# Tuning a minibinder against a phage tail assembly protein

The starting design is a 68-residue minibinder that lays two helices against a phage tail assembly protein from Foxunavirus. The structures described here are computed rather than measured, as is every verdict on whether a substitution helps, hurts or preserves binding.

Target sequence, possibly a single domain: MNDNKLPDYLTESEGSVNIKLSRQADIAGAKVQTLKMREPLVRDDEAAQLSANGNGTAYEMTLFANLLDVSVDDLRNLTTRDYRRIAAAYGRFTD

Starting design: MSRREREAIRDFFARLAQKAMDKGVGEEDIVKLEKYLRKLMRALKRGDLRSAVRYAKKFLKLYFKLMQ

Predicted complex (target, then binder):
């Protein structure tokens, strides 16, 4: 996946990835169609592992919520299509 | 501030962001507008009117720059 074309719903900018959602979503009481994922640091991974206490799904949602500056509940309310867009954004930070 | 008032503010600013999208404003600028909208709504929910005014001003300044 590393050399694949950037999907049309992702834009890379200054070490972050901007995400266009497929539909408007309620995030923090705002109606939005975009999110921005900051570059993950080792401390972000550590914090998510601590919160998840071994639960792989809780780990991923906690990590993504922190990187996007949203709540886990906001993520739970997204369509699965838009959650996959977020996961694709995270994949841009891996080799 | 009542829930209805927050929802009216939410809807007003969401319509402005949609107008910018419809005009073809670039993705990076839409992300900034919508980040300000999220910060505005968080501030309103916690009753922090000083921050809410600050984020509304940042949104509107950027919006009008983009739409001229």

On the binder's first helix, Arg10, Asp11 and Ala14 gather around target Lys31, while Gln18 and Met21 meet target Gln33. The second helix runs from Glu28, beside target Ser13, Asn18 and Lys36, past Glu34, which hydrogen-bonds to target Gln33 and Thr34, to Arg42, which pairs with target Asp69. Each variant is built on the best design so far and compared with it.

## 1. Binder position 27

What does aspartate in place of Glu27 do to affinity for the target?

It is predicted to raise it. Glu27, on the second helix, only grazes the target, whereas Asp27 hydrogen-bonds to target Thr11 and forms a salt bridge with target Lys20. The shorter side chain seems to position the same charge better, outweighing the loss of binder Glu28's salt bridge to target Lys36. Asp27 is carried forward.

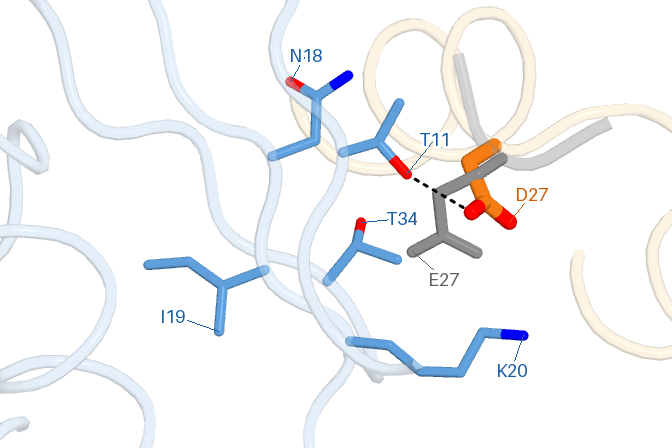
Aspartate in place of Glu27 near target Thr11, Asn18, Ile19, Lys20 and Thr34, with the old side chain gray, the new one orange and target residues blue. Each close-up shows one of several predicted models, with close polar atoms joined by dashes; the text goes by what most predictions agree on, which may be fewer bonds.

## 2. Binder position 21

Does glutamine in place of Met21 reduce the binder's affinity?

Yes, predicted affinity drops sharply. Met21, on the first helix, rests against target Gln33, which the more polar glutamine hardly reaches. Hydrogen bonds from binder Gln18 to target Gln33 and from binder Asp27 to target Thr11 also disappear, suggesting that methionine's packing steadies the wider interface. Met21 stays.

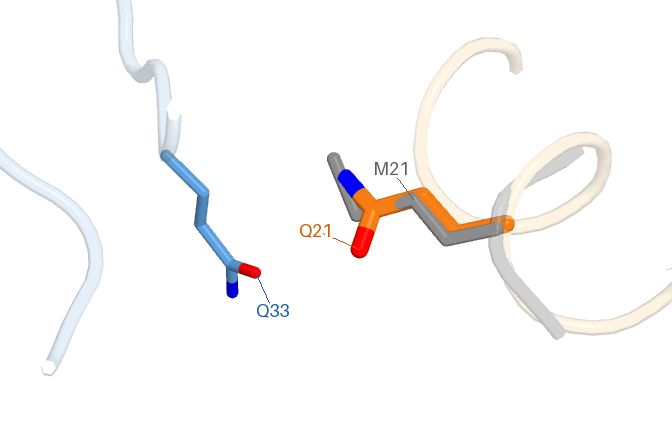
Glutamine in place of Met21, with target Gln33.

## 3. Binder position 38

Does the variant with tyrosine in place of Arg38 bind more tightly than the best design so far?

No, predicted binding is much weaker. Arg38, on the second helix, lies against target Ile27 and Val32. Tyrosine touches Ile27 and Val70 and hydrogen-bonds to the target backbone at Leu68 and Asp69, while binder Lys39 gains a salt bridge to Asp69. However, binder Arg10 and Asp11 lose their contacts with target Lys31. The ring may shift the binder, making local gains at a greater cost elsewhere. Arg38 stays.

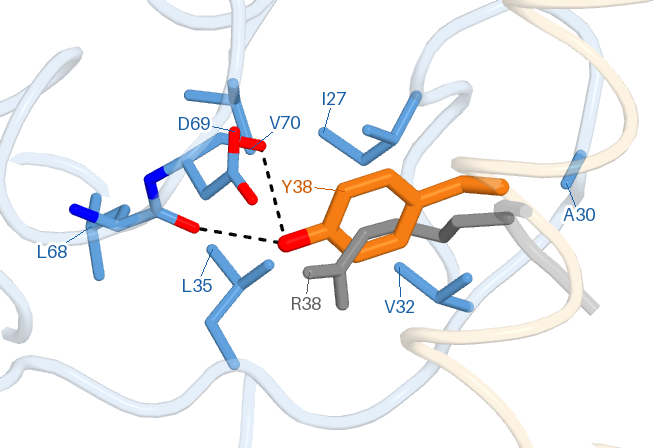
Tyrosine in place of Arg38, with target Ile27, Ala30, Val32, Leu35, Leu68, Asp69 and Val70.

## 4. Binder positions 11 and 34

Is it worth putting lysine in place of Asp11 and leucine in place of Glu34?

Probably not; binding is predicted to fall steeply, and the variant cannot be placed reliably on the target. Lysine puts a positive charge where Asp11 paired with target Lys31. Leucine's side chain cannot make Glu34's hydrogen bonds to target Gln33 and Thr34. Either could be responsible, and neither is kept.

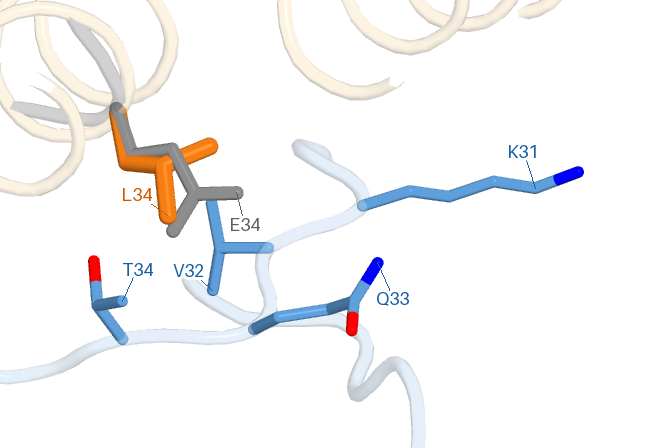
Leucine in place of Glu34, laid onto the earlier design's pose, with target Lys31, Val32, Gln33 and Thr34.

## 5. Binder position 31

What happens to affinity with threonine in place of Val31?

It is predicted to fall greatly, with no dependable bound arrangement. Val31, on the second helix, nestles against target Asn18, Thr34 and Lys36. Threonine is similar in shape but swaps a methyl for a hydroxyl, which may be costly to bury without a hydrogen-bond partner. Val31 stays.

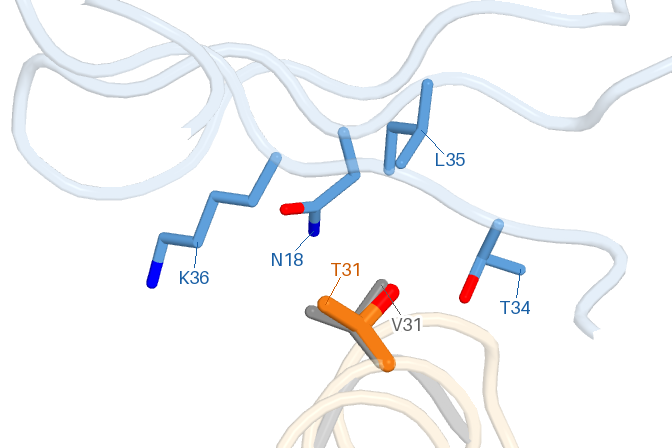
Threonine in place of Val31, laid onto the earlier design's pose, with target Asn18, Thr34, Leu35 and Lys36.

## 6. Binder position 34

Does aspartate in place of Glu34 lower affinity?

Yes, a large decrease is predicted, and the binder's placement becomes uncertain. Glu34 reaches from the second helix to hydrogen-bond with the backbone of target Gln33 and Thr34 and with Thr34's side chain. Aspartate keeps the charge but is one carbon shorter, probably too short for these bonds. Glu34 stays.

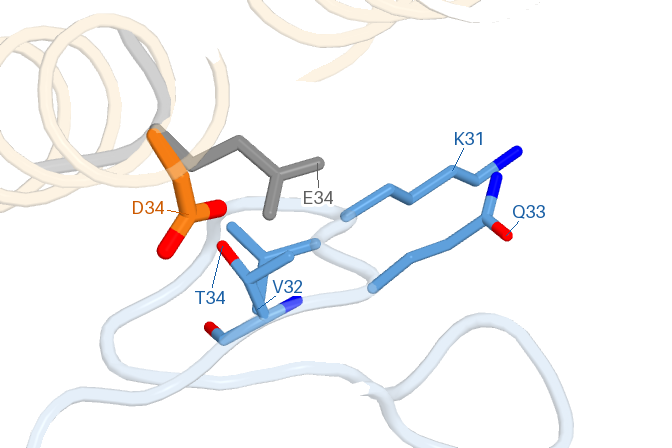
Aspartate in place of Glu34, laid onto the earlier design's pose, with target Lys31, Val32, Gln33 and Thr34.

## 7. Binder position 42

With alanine in place of Arg42, is binding tighter than in the best design so far?

No, it is predicted to be weaker. Arg42, on the second helix, leans on target Ala28 and holds target Asp69 through a salt bridge and a backbone hydrogen bond. Alanine merely brushes Ala28. Binder Arg38 takes over a hydrogen bond to Asp69's backbone, apparently only partial compensation. Arg42 stays.

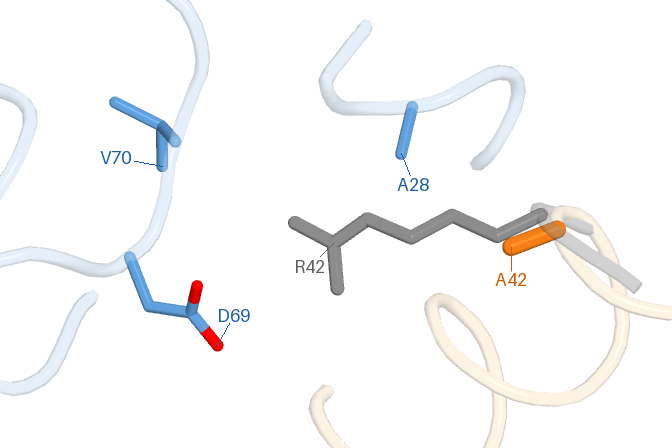
Alanine in place of Arg42, with target Ala28, Asp69 and Val70.

## 8. Binder position 32

Is glutamate in place of Lys32 worthwhile?

Probably, yes. A gain in binding is predicted. Neither side chain at this second-helix position makes lasting contact with the target, but binder Glu28 recovers its salt bridge to target Lys36. The charge reversal may act indirectly, perhaps by freeing Glu28 from the pull of a neighboring lysine. Glu32 is carried forward.

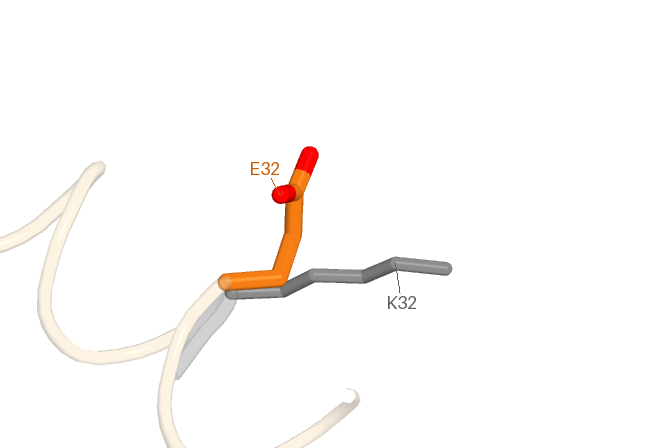
Glutamate in place of Lys32, with no target residue close enough to draw.

## 9. Binder position 11

How does glutamate in place of Asp11 affect affinity?

It greatly reduces predicted affinity and leaves the binding arrangement in doubt. Asp11, on the first helix, forms a salt bridge with target Lys31. Glutamate carries the same charge farther out, so this pairing seems to depend on side-chain length as well as charge. Asp11 stays.

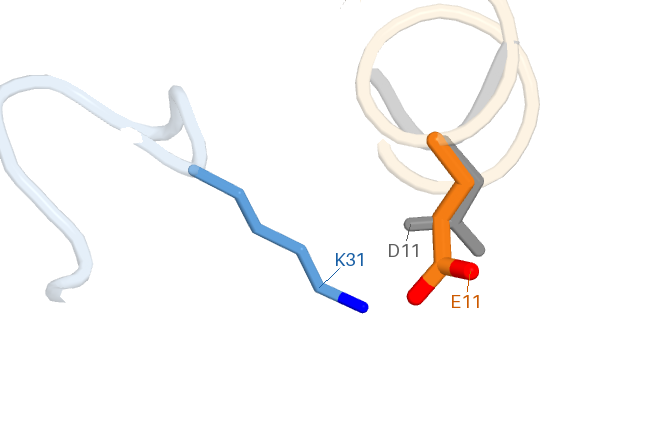
Glutamate in place of Asp11, laid onto the earlier design's pose, with target Lys31.

## 10. Binder positions 28 and 37

Do aspartate in place of Glu28 and glutamine in place of Leu37 together reduce affinity?

No, predicted affinity increases. On the second helix, Asp28 keeps the hydrogen bonds to target Ser13 and Asn18 but gives up the salt bridge to Lys36. Gln37 trades leucine's contact with target Ala30 for a hydrogen bond to the backbone of target Lys31, and binder Arg38 loses touch with target Val32. An amide suits exposed backbone, but neither substitution can be credited alone. Both are carried forward.

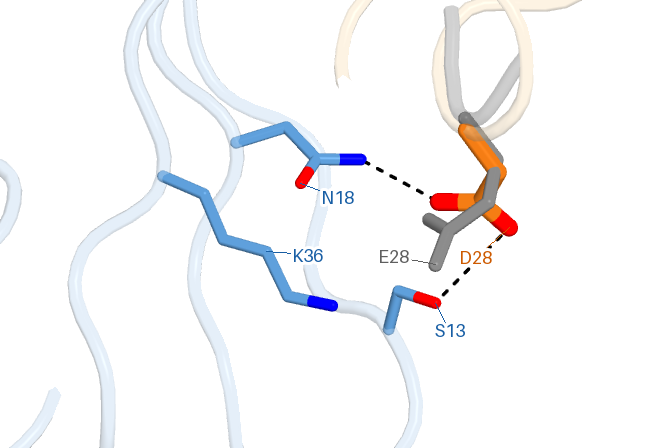
Aspartate in place of Glu28, with target Ser13, Asn18 and Lys36.

## 11. Binder positions 14 and 34

Does the variant with glutamate in place of Ala14 and aspartate in place of Glu34 bind more tightly than the best design so far?

No, modelled binding is far weaker, and no trustworthy complex emerges. Ala14, on the first helix, sits at the fringe of target Gln24 and Lys31, where glutamate adds bulk and charge. Asp34 alone already gives a large predicted loss in variant 6, so Glu14's own effect is unknown. Neither is kept.

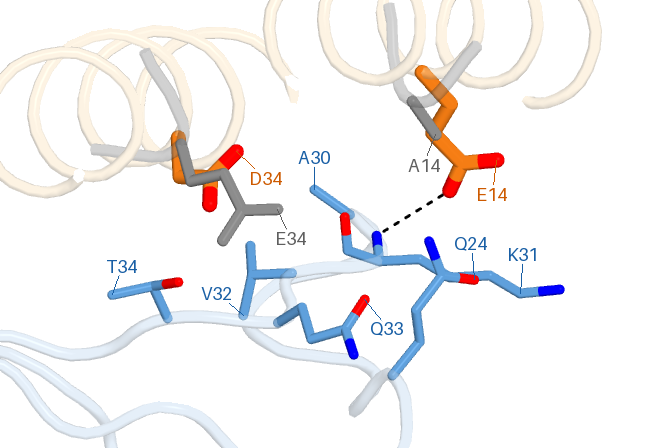
Aspartate in place of Glu34 and glutamate in place of Ala14, with target Gln24, Ala30, Lys31, Val32, Gln33 and Thr34.

## 12. Binder position 10

Is isoleucine in place of Arg10 worth adopting?

Probably not; a large loss of binding is predicted. Arg10, on the first helix, stretches across target Gly29, Ala30 and Lys31, despite sharing Lys31's positive charge. Isoleucine removes that repulsion but touches only Ala30, and binder Met41 loses its own contact with Ala30. Covering this stretch seems to matter more than avoiding the like charge. Arg10 stays.

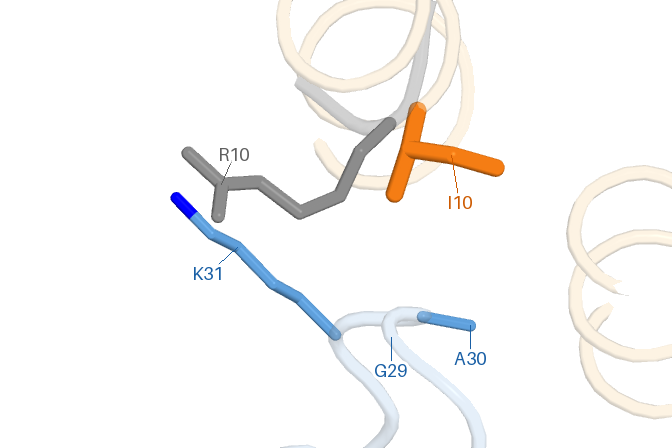
Isoleucine in place of Arg10, with target Gly29, Ala30 and Lys31.

## 13. Binder position 39

What does glutamate in place of Lys39 do to affinity?

It leaves predicted affinity about the same. Lys39, on the second helix, only skims target Asp69. Glutamate brings a like charge near that aspartate, but water probably screens it at this edge of the interface. With nothing gained, Lys39 stays.

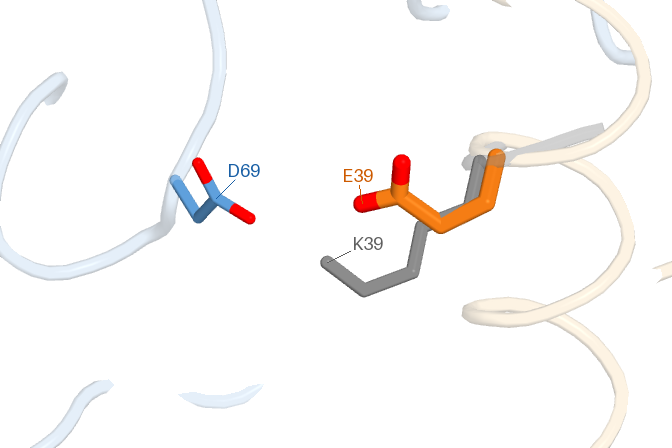
Glutamate in place of Lys39, with target Asp69.

## 14. Binder positions 38 and 42

Do tyrosine in place of Arg38 and asparagine in place of Arg42 weaken binding?

Yes, predicted binding falls markedly. Tyr38 keeps contact with target Ile27, adds Val70 and hydrogen-bonds to the backbone of target Leu68, while binder Val31 picks up target Leu35. Asn42 still touches target Ala28 but loses both bonds to Asp69. Variants 3 and 7 suggest that either change could contribute. Both arginines stay.

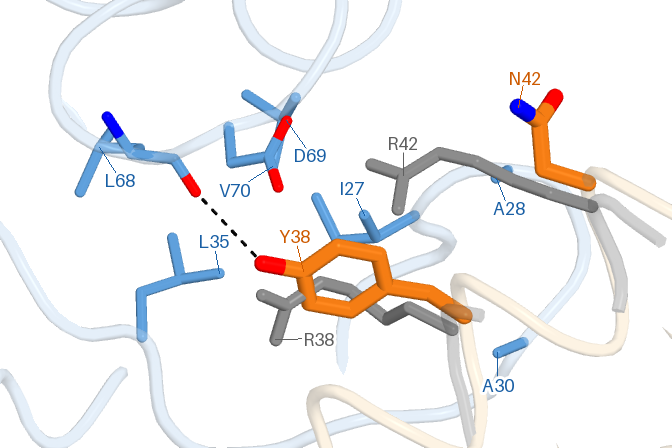
Tyrosine in place of Arg38 and asparagine in place of Arg42, with target Ile27, Ala28, Ala30, Leu35, Leu68, Asp69 and Val70.

## 15. Binder position 11

Does phenylalanine in place of Asp11 give tighter binding than the best design so far?

No, binding is expected to be much weaker. The uncharged ring loses the salt bridge to target Lys31 and finds no stable partner. Binder Gln18 and Glu34 each lose a hydrogen bond, to target Gln33 and Thr34 respectively. New contacts from binder Arg10 to target Asp26, and from binder Arg38 to target Ala28 and Asp69, apparently cannot compensate. Asp11 stays.

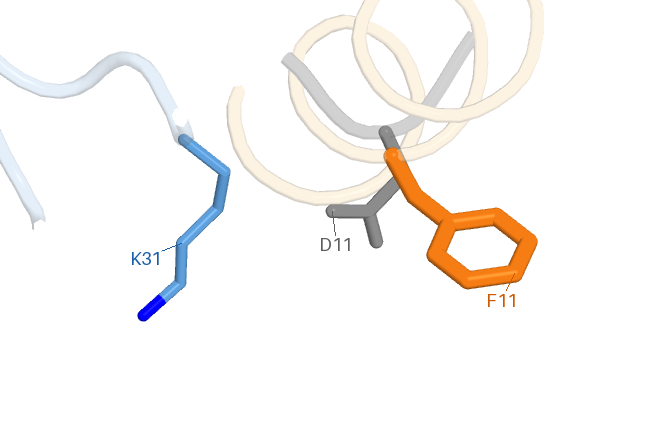
Phenylalanine in place of Asp11, with target Lys31.

## 16. Binder position 10

Would lysine in place of Arg10 pay off?

Probably not; binding is predicted to drop substantially. Lysine still touches target Ala30 and Lys31 and gains a salt bridge to target Asp26, while binder Ala14 and Arg38 settle against target Lys31 and Ala28 respectively. Contact with target Gly29 is lost, as with isoleucine, and so is binder Gln18's hydrogen bond to target Gln33. Arginine's broad tip may fit better, though the contacts do not fully explain so large a drop. Arg10 stays.

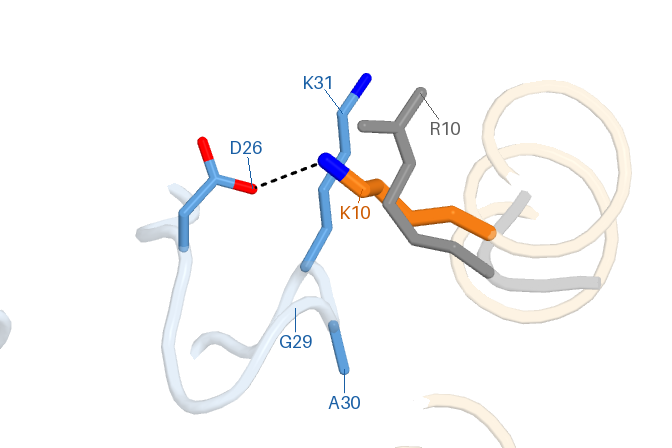
Lysine in place of Arg10, with target Asp26, Gly29, Ala30 and Lys31.

## What this target wants from a binder

The best design overall is variant 10, carrying Asp27, Asp28, Glu32 and Gln37. It is predicted to bind far better than the starting design, with a confidently modelled interface.

Final design: MSRREREAIRDFFARLAQKAMDKGVGDDDIVELEKYQRKLMRALKRGDLRSAVRYAKKFLKLYFKLMQ

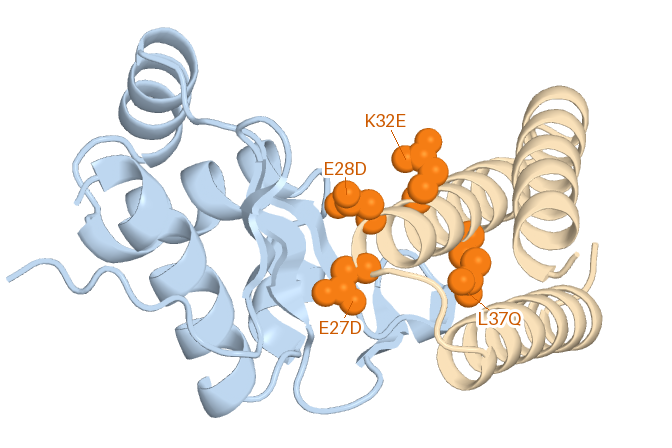
The whole final complex, with the target pale blue, the binder pale orange and the side chains that differ from the start as orange spheres.

The predictions favor a binder that follows the target from Ile27 to Lys36 with closely matched side chains. On the first helix, they favor arginine at 10 across target Gly29 to Lys31, a short acid at 11 for target Lys31, and methionine at 21 beside the hydrogen bond from binder Gln18 to target Gln33. On the second, they favor nonpolar valine at 31, glutamate's full reach at 34, and arginines at 38 and 42 for target Ile27 and Asp69.

The predicted gains come from aspartate at 27 facing target Thr11 and Lys20, glutamate at 32 just outside the interface, and aspartate at 28 together with glutamine at 37. Position 39 tolerates either charge.

The predictions argue against tyrosine at 38, a hydroxyl at 31, and loss of the salt bridges to target Lys31 and Asp69. They also warn against assuming that swaps preserving charge at 10, 11 or 34 are safe, or that a new contact helps when established ones are lost elsewhere.